# Substitutions in an antibody Fv designed against a FeoC domain protein

Target sequence: MLLQIRDYIGRQGVVSTQQLAREFHLDLPALQPMLDLWVGKGIIRKCQEKANCQSTCFKCRIQSLEYYQYLS

Starting Fv: VH: QVQLLESGAELARPGASVKLSCKASGYTFTDYHIQWVRQRPGQGLEWIGAIYPEDGYTRYSQKFKGKATLTADTSSSTASMQLSSLASEDSAVYYCARSKIVMDYWGQGTSVTVSS VL: DIQMTQSPSSLSASLGGKVTITCKANQDIDNSLAWYQHKPGKGPRLLIYYASTLHSGISSRFSGSGSGRDYSFSISNLEPEDAATYYCLQNFGKSLTFGGGTKLEIK

Folding the sequences together gives this model.
């Protein structure tokens, strides 16, 4: 599961926690520790909320969704 | 001191394949991605793809899928790129770089010349 | 793919002067933007990442700013060794994309 989540984020570039939950049939409490592990290893980062976030991060500002970016 | 030492210049005929290498030293090879970037004569930089040597995970630019194949050998701390079915537009300087957040150390570049 | 439009493509400036280069993305890239210096015969050198963070060992004469789609890079107190081609790079999307480059000449 851990590697599959990392690989999916790498294929997408940027994903929301909602998209990950749907793809892997997980709820957020199950998903979050795995995301935290990949953040700790420097493989992904949480997108920052910015005033002019429009495309991929647009929903972070309006719907309080969290987005993660693959770091390579 | 971090170093990425790339293999020597290549001269190839159209249709051939070449394998370029990138030997890393001065850091833990499996902790960082290796990225590949090219520059054609008179052109800017183009991203080719990346590999995570820990488990061999690869990402490719759509343009280079089928053209480039990335591998890594953790025992020798060496990343390699094979370019197949070479054509004149593949003549370029090819760089490797390590990255964690961003490409922070680069090799010196390998020149590949494809001539008919 | 995310497209990066870098301007200008070339410029010439005097020693001690200041230059500014811009990159515009076709979508918000969440400050996932780096600036590189590239000289013939050498690998590129990282100057700035996350739009404005100066890489370790890089002179504070280099600076970056911007957010969203619009990013700027400046060099102050130009020195002869600043003659190079400069590239922005986005690393937000599925692929990494460089800007077209800016060739800086020092006269």
């Amino acid at each position: 599961m851990l590697l599959q989540i990392r690989d999916y984020i790498g294929r997408q570039g940027v994903v929301s926690t909602q998209q990950l939950a749907r793809e892997f049939h997980l709820d957020l409490p199950a998903l979050q520790p795995m995301l935290d592990l990949w953040v700790g290893k420097g493989i992904i980062r949480k997108c920052q909320e910015k005033a002019n976030c429009q495309s991929t991060c647009f929903k972070c500002r309006i719907q309080s969704l969290e987005y993660y970016q693959y770091l390579s | 001191q971090v170093q990425l030492l790339e293999s020597g210049a290549e001269l190839a005929r159209p249709g051939a394949s070449v394998k370029l290498s990138c030997k890393a030293s001065g850091y833990t090879f499996t902790d960082y991605h290796i990225q590949w970037v090219r520059q054609r004569p008179g052109q800017g930089l183009e991203w080719i793809g990346a590999i995570y040597p820990e488990d061999g995970y690869t990402r490719y630019s759509q343009k280079f899928k089928g053209k480039a194949t990335l591998t890594a050998d953790t025992s020798s701390s060496t990343a390699s790129m094979q370019l197949s079915s070479l054509a004149s537009e593949d003549s370029a300087v090819y760089y490797c770089a390590r990255s964690k957040i961003v490409m922070d150390y680069w090799g010196q570049g390998t020149s590949v010349t494809v001539s008919s | 793919d995310i497209q990066m439009t870098q301007s200008p493509s070339s410029l010439s400036a005097s020693l001690g002067g200041k230059v500014t280069i811009t990159c515009k993305a076709n979508q918000d890239i969440d400050n996932s933007l780096a600036w590189y210096q590239h000289k013939p015969g050498k690998g590129p050198r990282l100057l700035i990442y996350y739009a404005s963070t100066l890489h370790s060992g890089i002179s504070s004469r280099f600076s970056g700013s911007g957010s969203g789609r619009d990013y700027s890079f400046s060099i102050s107190n130009l020195e002869p060794e600043d003659a190079a081609t400069y590239y922005c790079l986005q690393n937000f999307g599925k692929s990494l994309t460089f800007g077209g480059g800016t060739k800086l000449e020092i006269k």

The target is a transcriptional regulator HTH-type FeoC domain-containing protein from Legionellaceae, or possibly one domain of it. The site combines a helix (Arg6 to Gln12), strand residues (Val14, Arg45, Gln69, Tyr70), nearby loops and the terminal Ser72. The heavy chain faces the helix, Tyr70 and Ser72, while the light chain covers the area around Arg45 and Gln69.

Numbering is sequential along each chain and follows no antibody scheme. Each mutant is compared with its parent, the best design so far. Nothing has been assayed: all structures and effects on binding are a model's predictions.

## Heavy-chain Met52, light-chain Leu92 and His96

Methionine in place of heavy-chain Tyr52, with leucine and histidine in place of light-chain Phe92 and Leu96, gives a large predicted loss. In the parent, the tyrosine rests on target Ile43, the phenylalanine covers Val14, Cys47 and Gln69, and position 96 grazes Ser72. Removing two aromatic rings may cost too much packing, but the mutant has no reliable pose to confirm this.

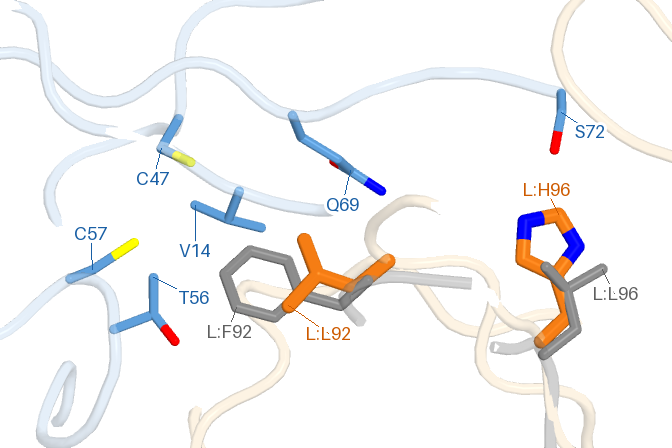
Light-chain Leu92 and His96 on the parent's pose near target Val14, Gln69 and Ser72, with old side chains gray, new ones orange and target residues blue. These views use one predicted model apiece and draw its polar contacts as dashes; the discussion ignores those that don't recur across predictions.

## Heavy-chain Gln55 and Leu101

With glutamine and leucine in place of heavy-chain Asp55 and Ile101, predicted affinity falls sharply. The aspartate forms a salt bridge with target Arg6, whereas the isoleucine hardly reaches Ser72. The new contacts are uncertain. Neutral glutamine cannot supply the charge pairing, a plausible cause, although the two substitutions are not separated.

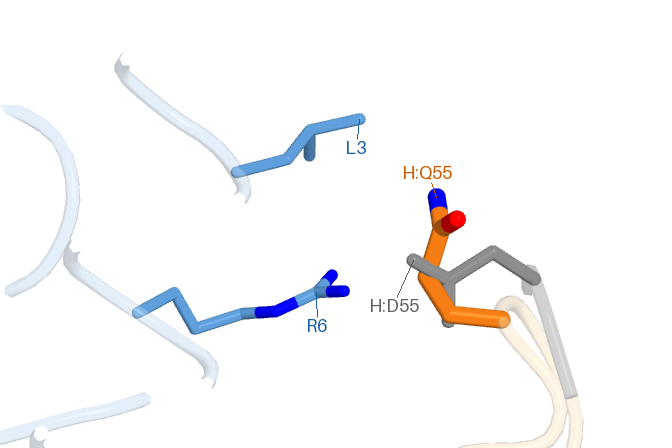
Glutamine in place of heavy-chain Asp55, beside target Leu3 and Arg6.

## Heavy-chain Asn57 and Tyr99

Asparagine and tyrosine in place of heavy-chain Tyr57 and Ser99 send computed binding far down. The parent's ring lies against target Arg6, Asp7 and Tyr70, and the two original residues hydrogen-bond to the backbones of Asp7 and Ser72, respectively. No dependable pose emerges, perhaps because asparagine covers less of the helix or the new tyrosine crowds the target's terminus.

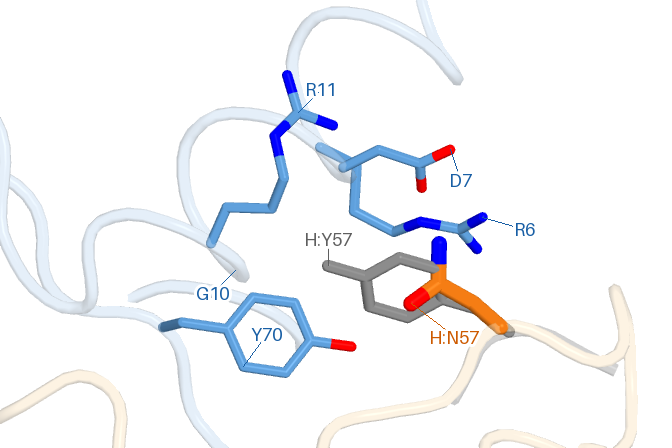
Heavy-chain Asn57 overlaid on the parent's pose, with target Arg6, Asp7 and Tyr70.

## Heavy-chain Gln99, light-chain Gln92 and His94

Glutamine in place of both heavy-chain Ser99 and light-chain Phe92, plus histidine in place of light-chain Lys94, is far inferior by the score. These substitutions alter the partners of target Ser72, the Val14 patch and Gln12 at once. Polar glutamine may suit the valine surface poorly, but the complex is too uncertain to assign a cause.

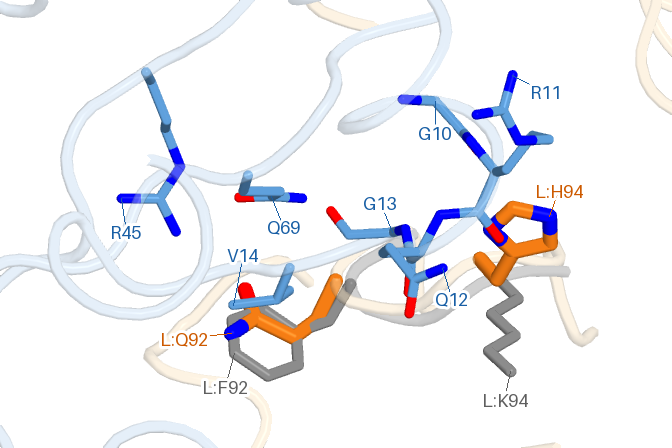
Light-chain Gln92 and His94 on the parent's pose, near target Gln12, Val14 and Gln69.

## Heavy-chain Leu52 and Phe57

Leucine and phenylalanine in place of heavy-chain Tyr52 and Tyr57 bring a predicted gain, and this mutant becomes the parent. The leucine gives up packing against target Ile43 and only brushes Arg6 and Tyr70. Lacking a hydroxyl, the phenylalanine loses the bond to the Asp7 backbone and lies across Asp7, Gly10, Arg11 and Tyr70. Heavy-chain Ser99 also loses its bond to target Ser72.

Glycine leaves a helix surface open to a flat ring, so a better fit over target Gly10 may outweigh these losses. Either substitution could be responsible, however.

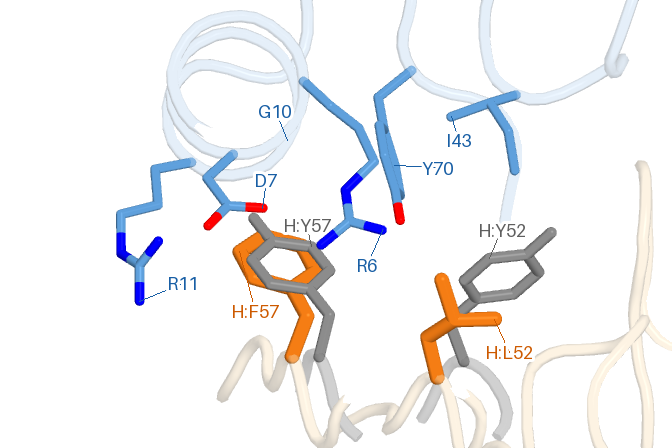
Heavy-chain Leu52 and Phe57 with target Asp7, Gly10, Arg11, Ile43 and Tyr70.

## Heavy-chain Asn35, light-chain Leu92 and Tyr96

With asparagine in place of heavy-chain Gln35, and leucine and tyrosine in place of light-chain Phe92 and Leu96, the modelled interface improves. All three are carried forward.

Position 96 previously has no consistent contact, but tyrosine reaches target Ser72, packing against it and hydrogen-bonding to its backbone and side chain. The new leucine keeps target Val14 and Gln69 while releasing Cys47, and position 35 only skims Ser72 before and after. Elsewhere, heavy-chain His33 and Ser99 gain bonds to the backbones of target Leu71 and Ser72, and light-chain Ser32 loses one to Arg45. A firmer hold on the target's terminus probably explains the combined effect.

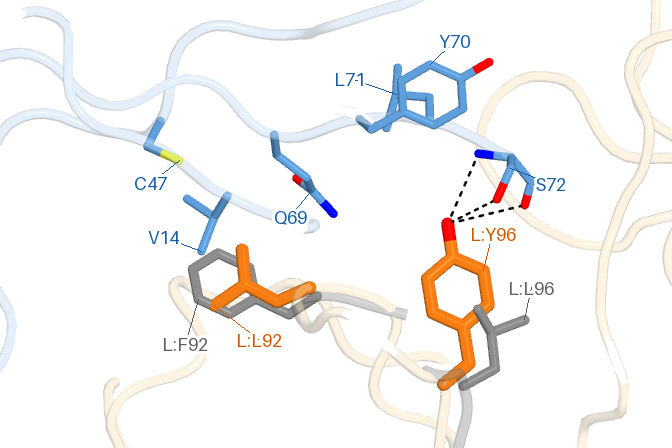
Light-chain Leu92 and Tyr96 with target Val14, Cys47, Gln69 and Ser72.

## Heavy-chain Ala99, light-chain Asn30

With alanine in place of heavy-chain Ser99 and asparagine in place of light-chain Asp30, predicted affinity rises, making this the new parent. Alanine drops the bond to the target Ser72 backbone, and light-chain Tyr96 stops packing on that residue. Asparagine gives up salt bridges to target Arg45 and Lys50 and packing against Cys47 and Gln48, yet hydrogen-bonds to Arg45 and the Gln48 backbone. These changes are mostly losses and do not explain the gain.

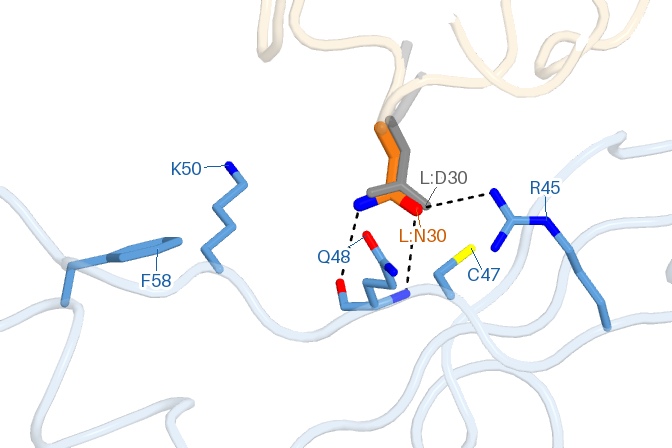
Asparagine in place of light-chain Asp30, among target Arg45, Cys47, Gln48 and Lys50.

## Heavy-chain Pro35 and Gly57

Proline and glycine in place of heavy-chain Asn35 and Phe57 make the modelled interface deteriorate severely. In this parent, the asparagine bonds to the target Ser72 backbone and the ring covers Asp7, Gly10 and Tyr70. Proline cannot donate that bond and glycine has no side chain to pack, so either could account for the lack of a reliable pose.

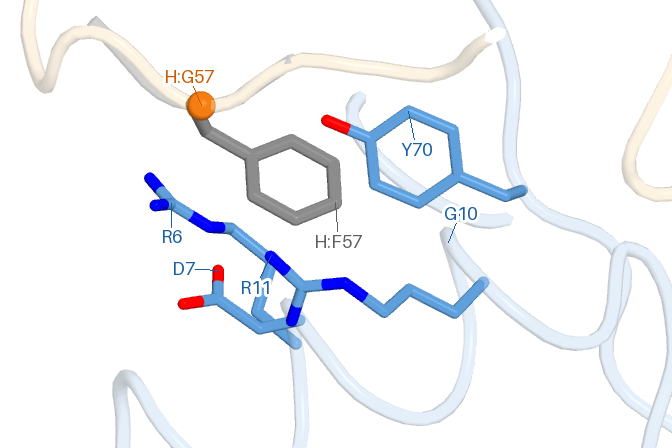
Heavy-chain Gly57 on the parent's pose, opposite target Asp7, Gly10 and Tyr70.

## Heavy-chain Tyr57 and Ser99

Tyrosine and serine in place of heavy-chain Phe57 and Ala99 produce a large predicted loss. Each restores a hydroxyl, one by the target helix and one by Ser72, and the mutant cannot be placed with confidence. Both residues form hydrogen bonds in the starting design, so the contacts offer no explanation. Their effect may depend on the intervening substitutions.

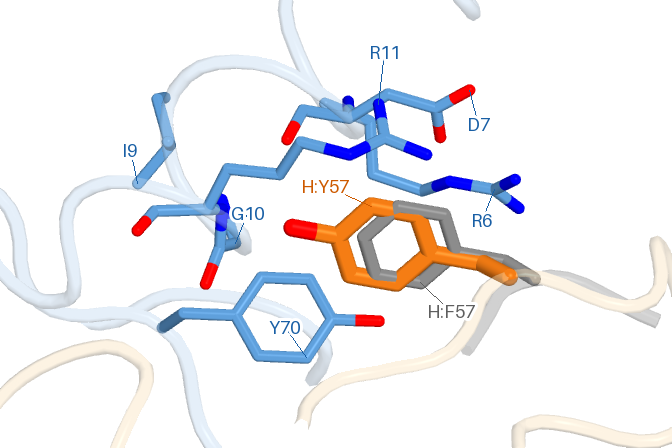
Heavy-chain Tyr57 laid onto the parent's pose, with target Asp7, Gly10 and Tyr70.

## Heavy-chain Arg100, light-chain Trp50

Arginine in place of heavy-chain Lys100 and tryptophan in place of light-chain Tyr50 leave computed binding about level, so the parent stays. The lysine only grazes target Lys41, Gly42 and Leu71, while arginine bonds to the Lys41 backbone. The larger tryptophan ring extends packing from target Arg45 to Gln69 and Leu71. Added contacts alone do not ensure a predicted gain.

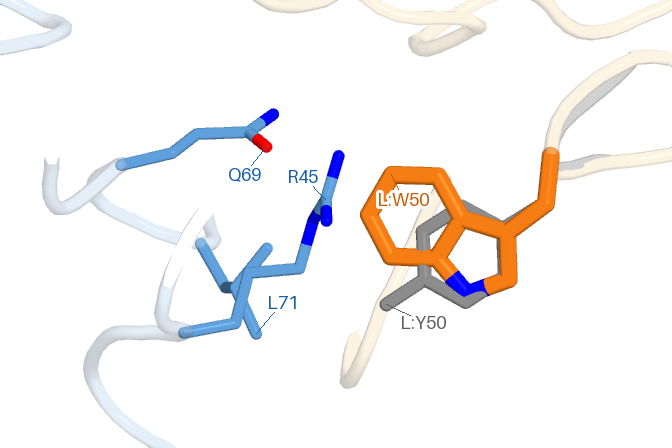
Tryptophan in place of light-chain Tyr50, with target Arg45, Gln69 and Leu71.

## Heavy-chain Thr57, light-chain Glu50

Threonine in place of heavy-chain Phe57, paired with glutamate in place of light-chain Tyr50, is markedly inferior by the score. The rings against the target helix and Arg45 both disappear. Glutamate could in principle pair with the arginine, but no trustworthy pose supports this, and lost aromatic packing may dominate.

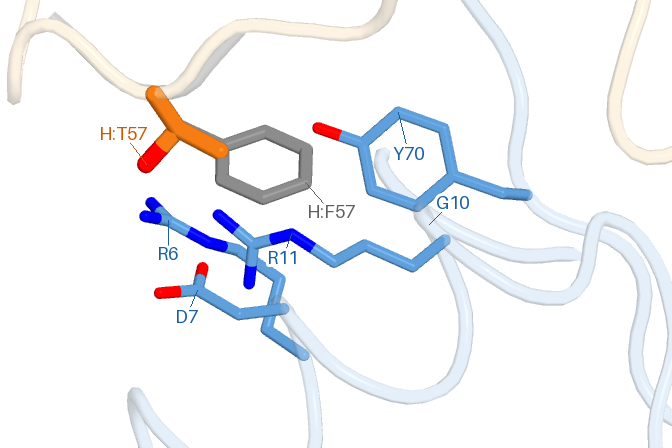
Heavy-chain Thr57 on the parent's pose, near target Asp7, Gly10 and Tyr70.

## Heavy-chain Met52 and Val55, light-chain Phe50

With methionine and valine in place of heavy-chain Leu52 and Asp55, and phenylalanine in place of light-chain Tyr50, predicted affinity falls steeply. The leucine makes little contact in the parent, and phenylalanine retains a ring that could meet target Arg45. Losing the salt bridge to Arg6 is therefore the main suspect, although it is not isolated and the new contacts are unresolved.

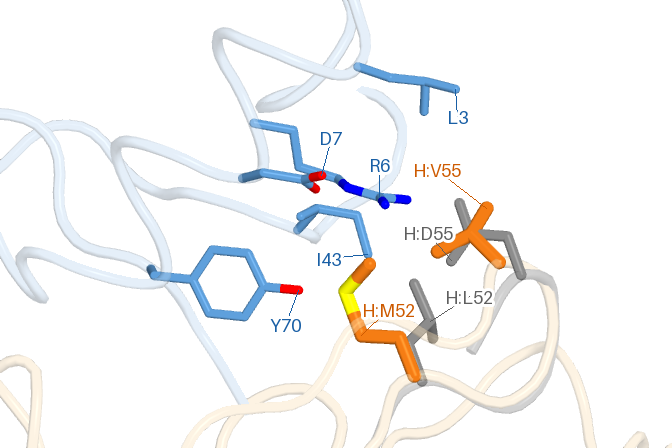
Heavy-chain Met52 and Val55 on the parent's pose, with target Arg6, Ile43 and Tyr70.

## Heavy-chain Tyr33, light-chain Ser94

Tyrosine in place of heavy-chain His33 and serine in place of light-chain Lys94 cause a heavy predicted loss. The histidine lies against target Tyr70 and Ser72 and bonds to Tyr70 and the Leu71 backbone, while the lysine rests on Gln12. The mutant's pose is uncertain. Tyrosine may be too bulky for the first role, or serine too short for the second.

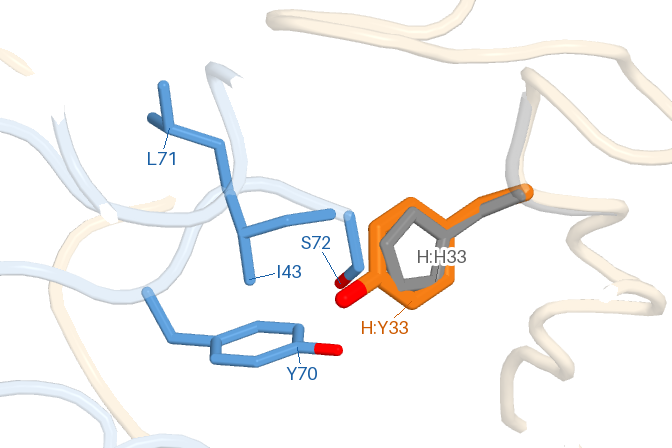
Heavy-chain Tyr33 overlaid on the parent's pose, beside target Tyr70, Leu71 and Ser72.

## Heavy-chain Ser35 and Glu57, light-chain His96

With serine and glutamate in place of heavy-chain Asn35 and Phe57, and histidine in place of light-chain Tyr96, computed binding goes down sharply. Two hydrogen-bond partners of target Ser72 become shorter, and a negative charge replaces the ring beside Asp7. Lost reach and repulsion are both plausible, though no dependable structure shows either.

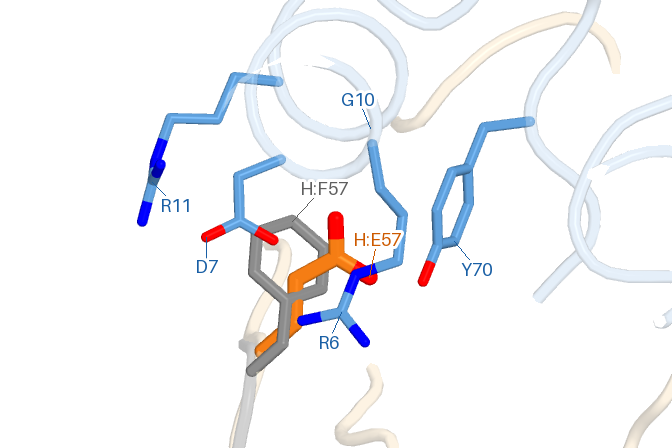
Heavy-chain Glu57 on the parent's pose, with target Asp7, Gly10, Arg11 and Tyr70.

## Heavy-chain Trp100, light-chain Ser30

Given tryptophan in place of heavy-chain Lys100 and serine in place of light-chain Asn30, the modelled interface deteriorates greatly. Serine may not reproduce the asparagine's bonds to target Arg45 and Gln48, and tryptophan may crowd Lys41, Gly42 and Leu71, which the lysine only skims. Without a reliable pose, both remain conjecture.

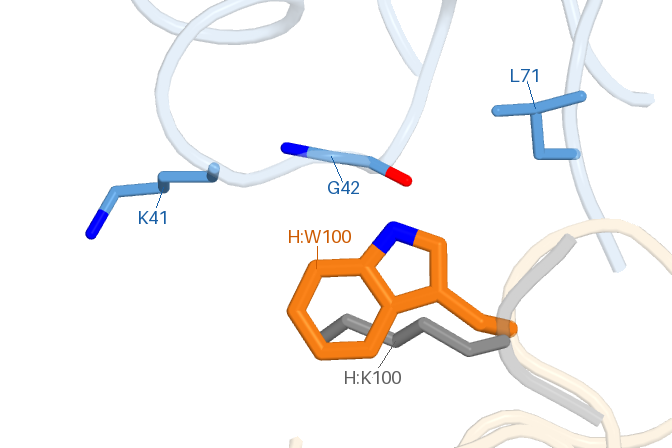
Heavy-chain Trp100 on the parent's pose, near target Lys41, Gly42 and Leu71.

## The resulting design

The best design carries heavy-chain Asn35, Leu52, Phe57 and Ala99 with light-chain Asn30, Leu92 and Tyr96. It is far superior to the start by the score, and its interface is predicted with confidence.

Final Fv: VH: QVQLLESGAELARPGASVKLSCKASGYTFTDYHINWVRQRPGQGLEWIGAILPEDGFTRYSQKFKGKATLTADTSSSTASMQLSSLASEDSAVYYCARAKIVMDYWGQGTSVTVSS VL: DIQMTQSPSSLSASLGGKVTITCKANQDINNSLAWYQHKPGKGPRLLIYYASTLHSGISSRFSGSGSGRDYSFSISNLEPEDAATYYCLQNLGKSYTFGGGTKLEIK

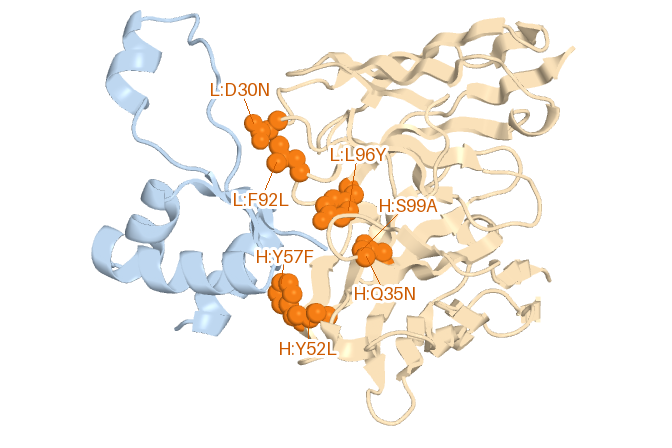
The whole final complex, with the target pale blue, the Fv pale orange and side chains that differ from the start as orange spheres.

## What this target wants from a binder

The predictions favor hydrogen-bonding side chains around target Tyr70 to Ser72, supplied by heavy-chain His33, Asn35 and Arg59 and light-chain Tyr96, with a small residue at heavy-chain position 99. Along the helix, they favor the nonpolar ring of heavy-chain Phe57 over target Gly10 and the negative charge of heavy-chain Asp55 opposite Arg6.

Around target Arg45 and Gln69, the preferred design uses neutral polar light-chain Asn30 and Ser32, the backbone of light-chain Asn91 and an aromatic ring at light-chain position 50. Hydrophobic light-chain Leu92 covers target Val14, and the long light-chain Lys94 reaches Gln12.

The predictions disfavor mutants that remove the ring at heavy-chain position 57, neutralize position 55, or enlarge positions 33 or 99 of that chain. Because every mutant combines substitutions, each of these single-position preferences is an inference.